Antibody Fv variants against NADH dehydrogenase 1 alpha subcomplex subunit 2

The target is NADH dehydrogenase [ubiquinone] 1 alpha subcomplex subunit 2, from Bilateria.

Target sequence: MGITLFRLASFTPKLKELRIILDPKGDTSKGVREYVERFYPNLKKSNPDLPILVRECSGVQPRLYARYGNGKEVSLSLANHAAPDIHKNLEAVGK

Starting Fv, with heavy (HC) and light (LC) chains each numbered sequentially: VH: QVQLVQSGAEVKKPGASVKVSCKASGYDFTFYSMHWVRQAPGQGLEWMGYINPNDGSTKYNEKFRGKATMTSDTSASTAYMELSSLRSDDTAVYYCARDIVGTLNLPYWGQGTTVTVSS VL: DIVMTQSPSTLSASVGDRVTITCKASQDIKDELAWYQQKPGKAPKLLISDANKLQSGVPSRFSGSGSGTEFTLTISSLQPDDFATYFCQQDFNQPATFGQGTKLEIK

Here is the predicted structure of the unmutated complex.
């Protein structure tokens, strides 16, 4: 059985770095903690040359940061999102 | 269908300010950056910068730093650009435009707002 | 800032002609170049991204090529709707910069 969420195409080569900031215990980070545990390994396999940095900080609201080759950086709140919705956000920034 | 509808034409005197609005519909306003582009009469296009509505962060072309201030109101799905200390050479059409995530390419444009600065 | 230089500044051509517009970048921008069409009183319309990727709804007579520092927009058989001003734009570094434009006029 394949998990549909793990069938991602490779991200655009214009994407240079992803950072995920989360609280290891906070309620607003529950979905992003689940996302990292379940989906990160396959995301990394699909994008082996893309730095995907996960940083745990107590008391933070979880966020996704994407940096591109043209110097553009975008960020999105991950607070209170379920893991499938977080995956959709990552797909959108990597398109 | 993505739509960007800008506020109407403005005529201003030197030294005044103007705030142009750009109301977005047809997409998640917070997910994409909103850019502003200037076109002086008979001239080419100049990129002024963008705002990320998700977190309010901005990036300005240094040419327009201190002249332009970009803001947004996520509850109204509206981006704003304020021009301060207007001079006659600020006379131009000002466009808002939405990008593709991670690019400076602009597939969607507002209709433009003519700002005329005359004494 | 990356300077984008277009040639020619004005191009006169007839319906049915094959036309080519050139854009030069002041440094290597790989394939990160877009082409826009603008008609009088209208906002620009994105035609091509990444040097050669035709946007949805753009007629196939438009094509782009090039990489590095030199890029071309080609219209294979000019139609009446194609008389407009064309701009290139680099997407490689901030600030984004546009070429000065090429006005395509009816001969």

All structures and binding effects are computed predictions, not measurements.

In round 1, introducing HC Y50->K into the starting design, the initial reference, sharply lowers predicted affinity. The tyrosine lies against target K72, whereas the variant cannot be placed reliably on the target. Replacing an aromatic ring with a positive charge beside a lysine probably costs packing and adds repulsion. The edit is dropped.

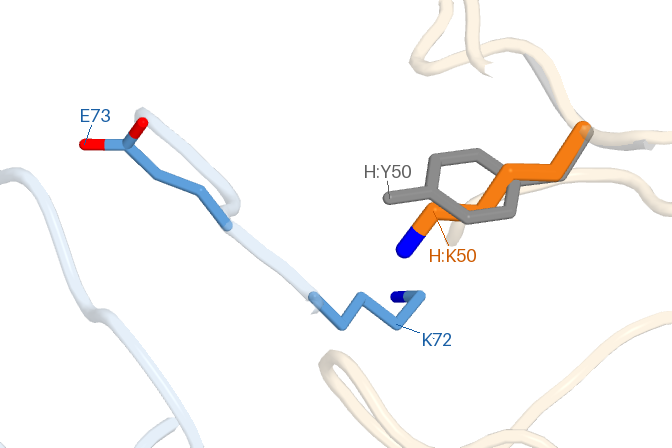
HC Y50->K laid onto the reference pose near target K72 and E73, with the old side chain gray, the new one orange and target residues blue. Each close-up shows one of several predicted models, with close polar atoms joined by dashes; the text counts only contacts that most of the models share.

In round 2, once HC D55->T + LC D91->F are in place, the Fv is predicted to bind far more loosely. In the reference, HC D55 hydrogen-bonds to target S75, and LC D91 grazes target K14 and N70. The variant has no dependable pose. Losing either carboxylate could be responsible, and neither edit is kept.

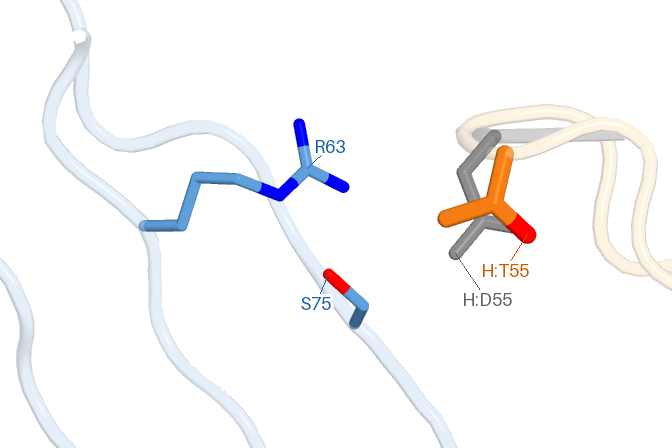
HC D55->T beside target R63 and S75.

In round 3, HC G102->R + HC L104->V within CDR-H3 strongly disfavor modelled binding. Both original residues engage target N70, the glycine through a backbone hydrogen bond and the leucine through packing. Arginine may be too bulky or too positive for this lysine-rich site, but the variant's placement is uncertain and the valine may also contribute. The reference stands.

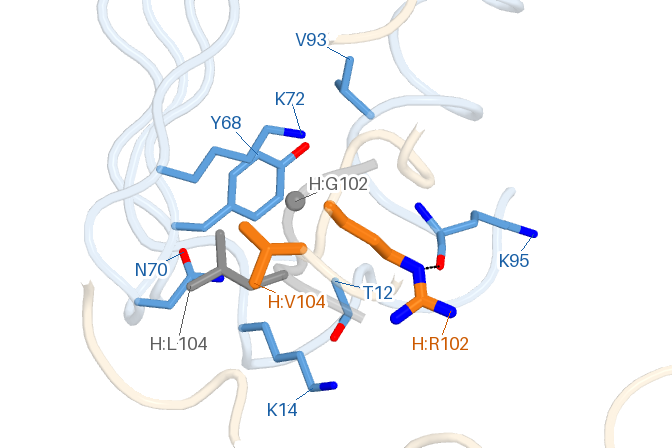
HC G102->R + HC L104->V among target residues including K14, Y68, N70 and K72.

In round 4, introducing HC F31->M + HC D99->R greatly lowers computed affinity. HC F31 originally rests on target L76 and A92, while HC D99 forms a salt bridge with target K72. No reliable complex emerges for the variant. Charge reversal beside the lysine is a plausible cause, though it cannot be separated from loss of the ring. Both edits are discarded.

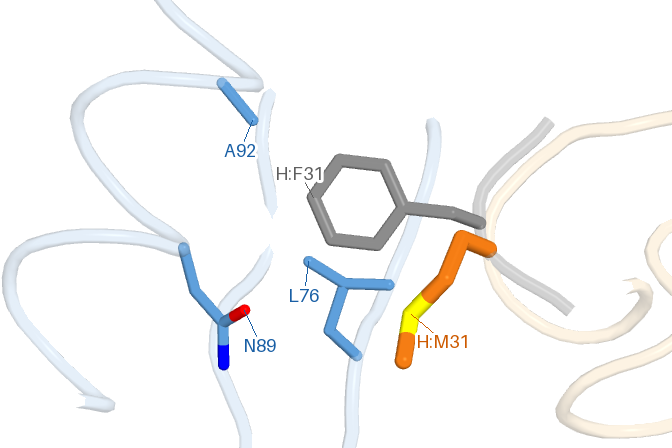
HC F31->M laid onto the reference pose near target L76, N89 and A92.

In round 5, with HC Y50->F + HC N54->D installed, the Fv is expected to bind much more loosely. In the reference, HC Y50 contacts target K72, and HC N54 hydrogen-bonds to target R63 while leaning on L76. The variant's pose is unresolved, and the old contacts do not explain so large a penalty for two conservative edits. Neither is retained.

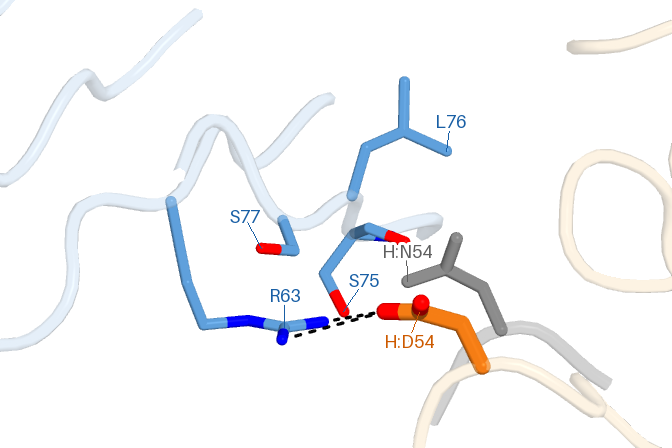
HC N54->D with target R63, S75, L76 and S77.

In round 6, HC T30->Y + HC V101->Q favor predicted binding. HC T30 has no steady partner, but the tyrosine reaches target L76 and hydrogen-bonds to the backbone of S77. HC Q101 preserves the valine's packing against target V93 and adds a hydrogen bond to the A92 backbone. Elsewhere, HC T103 meets target K14, while HC N54 loses its bond to target R63 and HC L104 its packing against target N70. The new backbone bonds may outweigh these losses, although neither edit can be credited alone. This variant becomes the reference.

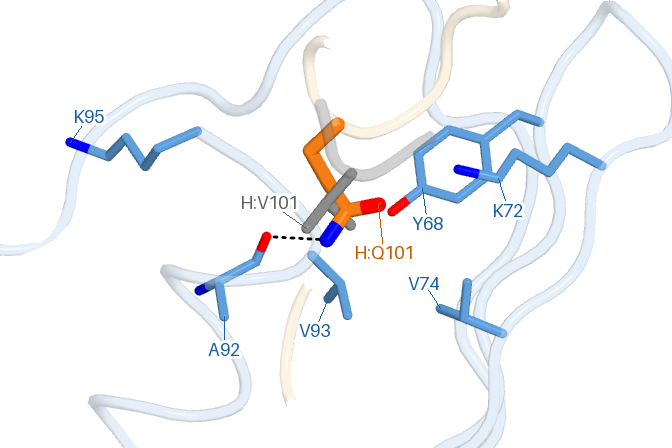
HC V101->Q among target residues including V74, A92 and V93.

In round 7, introducing HC N105->Y raises predicted affinity. The asparagine makes no lasting contact, and the tyrosine only brushes target K14. However, LC D91 gains a salt bridge to that lysine, while HC F31 loses contact with target N89. The benefit may therefore be indirect, with the ring helping to settle the lysine against the acidic light chain. The edit is carried forward.

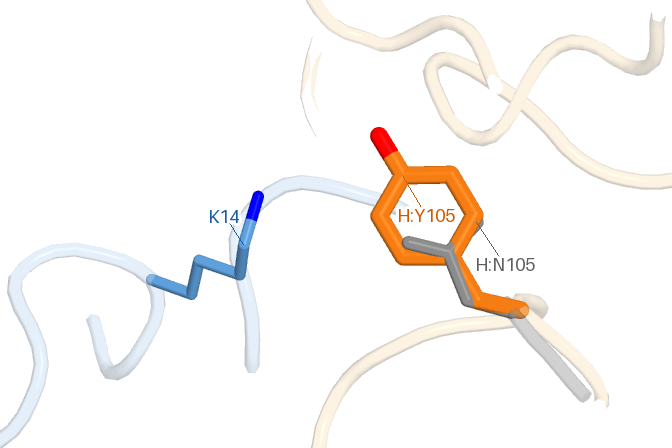
HC N105->Y beside target K14.

In round 8, once HC N54->Y + LC N93->Q are made, modelled binding is far looser. HC position 54 trades packing against target S75 and L76 for V74 and S75, and gains a hydrogen bond to the target E73 backbone. Meanwhile, HC Y30 loses its hold on target L76 and S77, and HC F31 leaves target K88. LC position 93 skims target N70 in either form. The large ring plausibly displaces CDR-H1, though the LC edit cannot be excluded. The reference is unchanged.

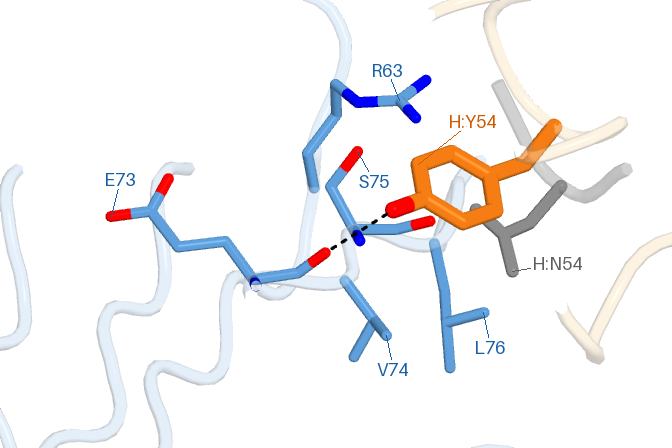
HC N54->Y with target R63 and E73 through L76.

In round 9, HC N54->S within CDR-H2 favors computed binding. Where asparagine only rests against target S75 and L76, serine hydrogen-bonds to the S75 backbone and retains the L76 contact. HC D55 also gains a bond to that backbone, HC N52 settles against target V74, and HC F31 recovers target N89. The smaller side chain appears to let the loop fit the target strand more closely. The edit joins the reference.

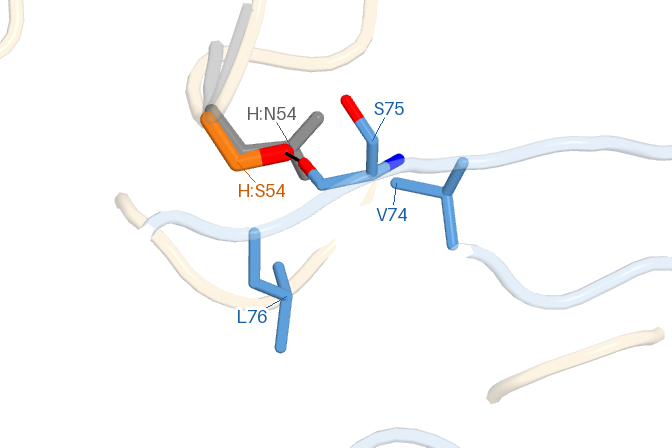
HC N54->S beside target V74, S75 and L76.

In round 10, introducing HC S54->T lowers predicted affinity. Threonine makes the same contacts with target S75 and L76, but HC Y30 disengages from target L76 and S77, and HC D55 loses its bond to the target S75 backbone. The extra methyl group seems to disturb its neighbors, echoing the tyrosine variant at this position. Serine stays.

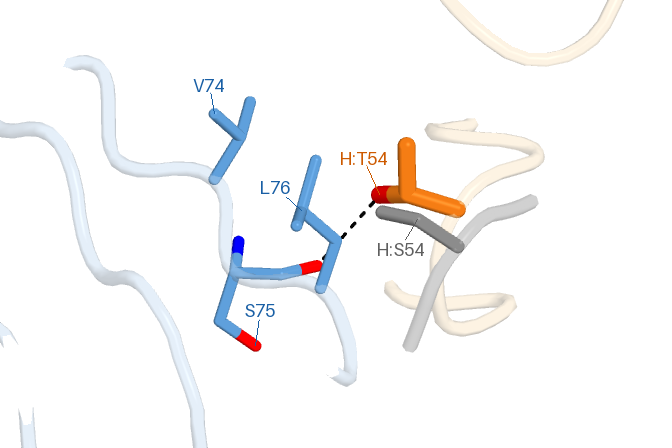
HC S54->T beside target V74, S75 and L76.

In round 11, with HC D55->N in place, the Fv is expected to bind more loosely. Aspartate hydrogen-bonds to both the backbone and side chain of target S75, whereas asparagine makes only glancing contact with target R63 and S75. HC N52 also slips off target V74. A carboxylate accepts hydrogen bonds at both oxygens, which probably suits this site better than an amide does. Aspartate is retained.

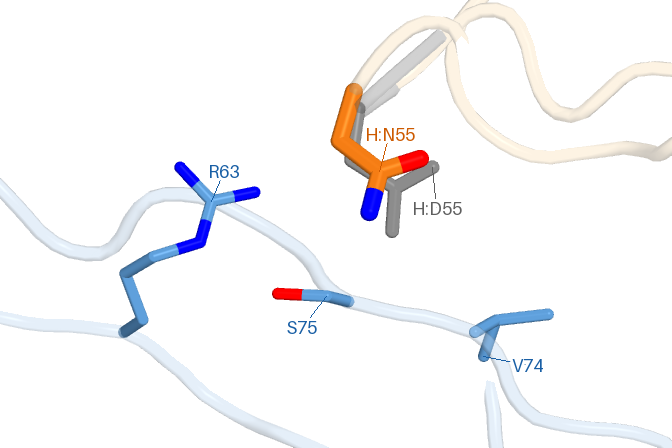
HC D55->N with target R63, V74 and S75.

In round 12, HC I100->L + HC Q101->I within CDR-H3 disfavor modelled binding. HC position 100 has no stable target contact either way. HC I101 still meets target V93 but lacks the glutamine's packing and backbone hydrogen bond at A92, and HC F31 loses target K88. The missing amide is a likely cause, consistent with round 6, though neither round isolates it. Both edits are dropped.

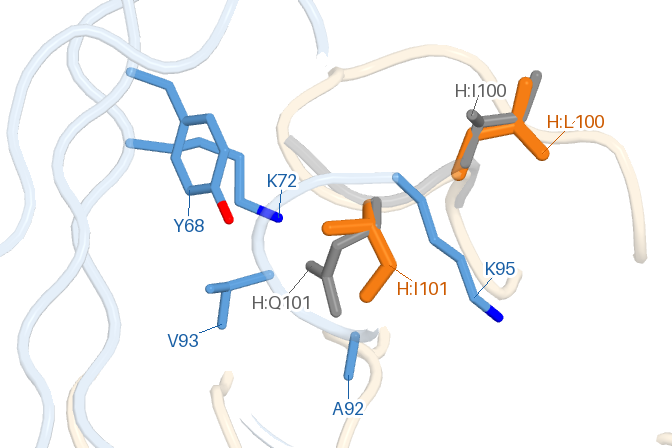
HC I100->L + HC Q101->I among target Y68, K72, A92, V93 and K95.

In round 13, introducing LC E32->D keeps predicted affinity about the same. Both acids form a salt bridge with target K14, suggesting that charge matters more here than side-chain length. The reference keeps glutamate.

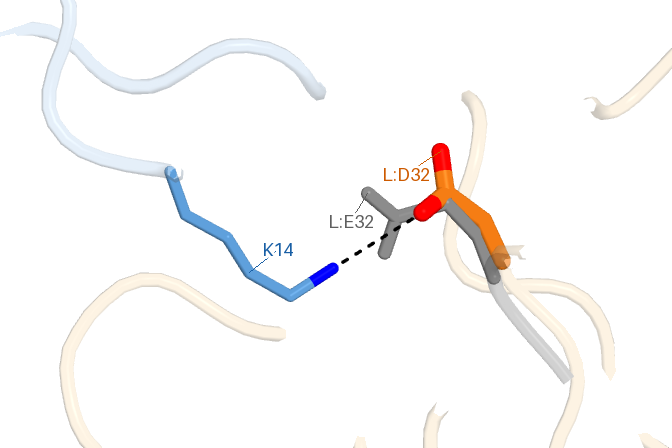
LC E32->D beside target K14.

In round 14, once HC L104->Y is made, the Fv is predicted to bind much as before. Leucine lightly touches target N70 and K72, while tyrosine packs against both and hydrogen-bonds to the N70 backbone. HC Y50 gains a bond to the target E73 backbone, but LC Q94 loses its own to the target N70 backbone. These changes may offset one another, and the edit is not carried forward.

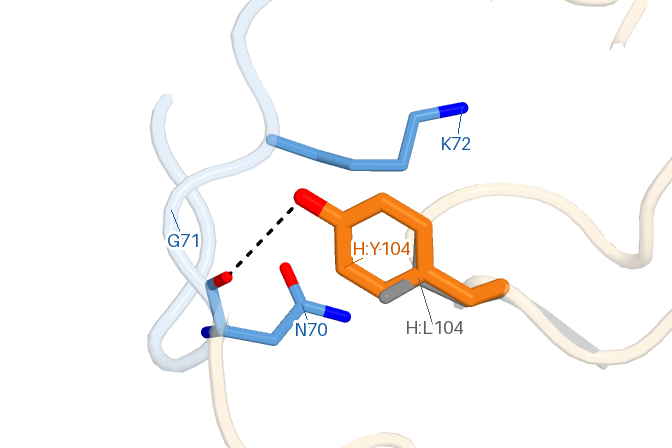
HC L104->Y with target N70, G71 and K72.

In round 15, HC Y30->W within CDR-H1 disfavors computed binding. Tryptophan still covers target L76 but forfeits the hydrogen bond to the S77 backbone. HC F31 exchanges target K88 and N89 for V93, and HC N52 loses target V74. An aromatic ring alone seems insufficient, with tyrosine's hydroxyl and narrower shape probably fitting better. Tyrosine remains.

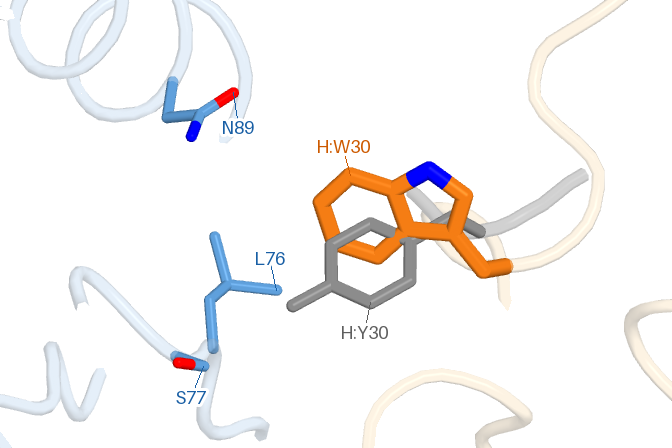
HC Y30->W near target L76, S77 and N89.

In round 16, introducing HC N52->V leaves predicted affinity essentially unchanged. Valine maintains contact with target V74 but gives up the hydrogen bond to the E73 backbone. A new bond from the HC S54 backbone to target R63 may compensate. The reference retains asparagine.

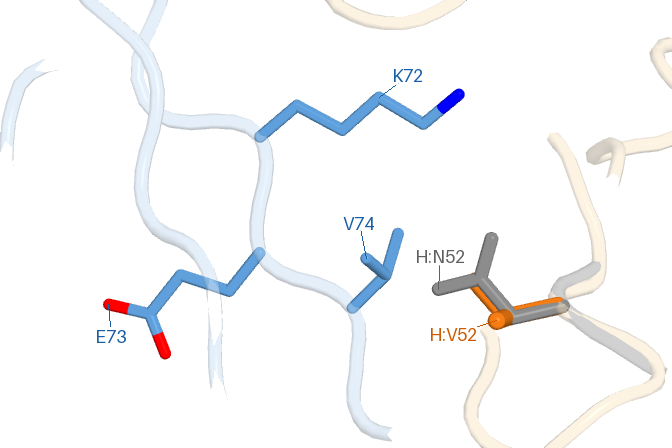
HC N52->V with target K72, E73 and V74.

The best design overall is the round 9 variant, carrying HC T30->Y + HC N54->S + HC V101->Q + HC N105->Y. Its predicted binding is far better than that of the starting design, and its interface is modelled with confidence.

Final sequences: VH: QVQLVQSGAEVKKPGASVKVSCKASGYDFYFYSMHWVRQAPGQGLEWMGYINPSDGSTKYNEKFRGKATMTSDTSASTAYMELSSLRSDDTAVYYCARDIQGTLYLPYWGQGTTVTVSS VL: DIVMTQSPSTLSASVGDRVTITCKASQDIKDELAWYQQKPGKAPKLLISDANKLQSGVPSRFSGSGSGTEFTLTISSLQPDDFATYFCQQDFNQPATFGQGTKLEIK

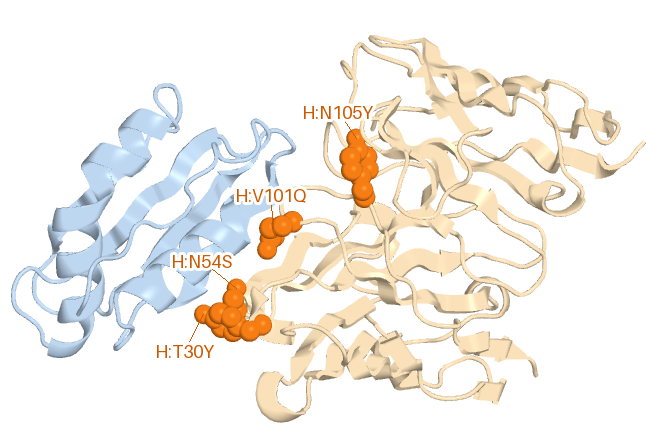
The whole final complex, with the target pale blue, the binder pale orange and side chains that differ from the start as orange spheres.

The predictions favor a binder that follows the target strand from E73 to S77 and hydrogen-bonds to its backbone. This calls for tyrosine at HC 30, a small serine at HC 54 and aspartate at HC 55, while HC 52 accepts asparagine or valine. Against the target helix, the favored design uses aromatic HC F31 to span target L76, K88, N89 and A92, and the long, polar HC Q101 to pack on target V93 and bond to the A92 backbone.

The predictions also favor acids facing the target's lysines. Target K72 pairs with HC D99, supported by the HC S33 hydroxyl and the HC Y50 ring. Target K14 is held by LC E32, LC D50 and LC D91, with aspartate serving about as well at LC 32 and tyrosine preferred nearby at HC 105. HC G102, LC D91 and LC Q94 supply hydrogen bonds to the target loop at N70.

The modelled results argue against residues larger than serine at HC 54, loss of the acid at HC 55, tryptophan at HC 30 and lysine at HC 50. Arginine at HC 99 or HC 102 and a purely aliphatic HC 101 also appear unfavorable, though that evidence comes only from paired edits. Throughout, a new contact is best judged together with what it costs neighboring residues.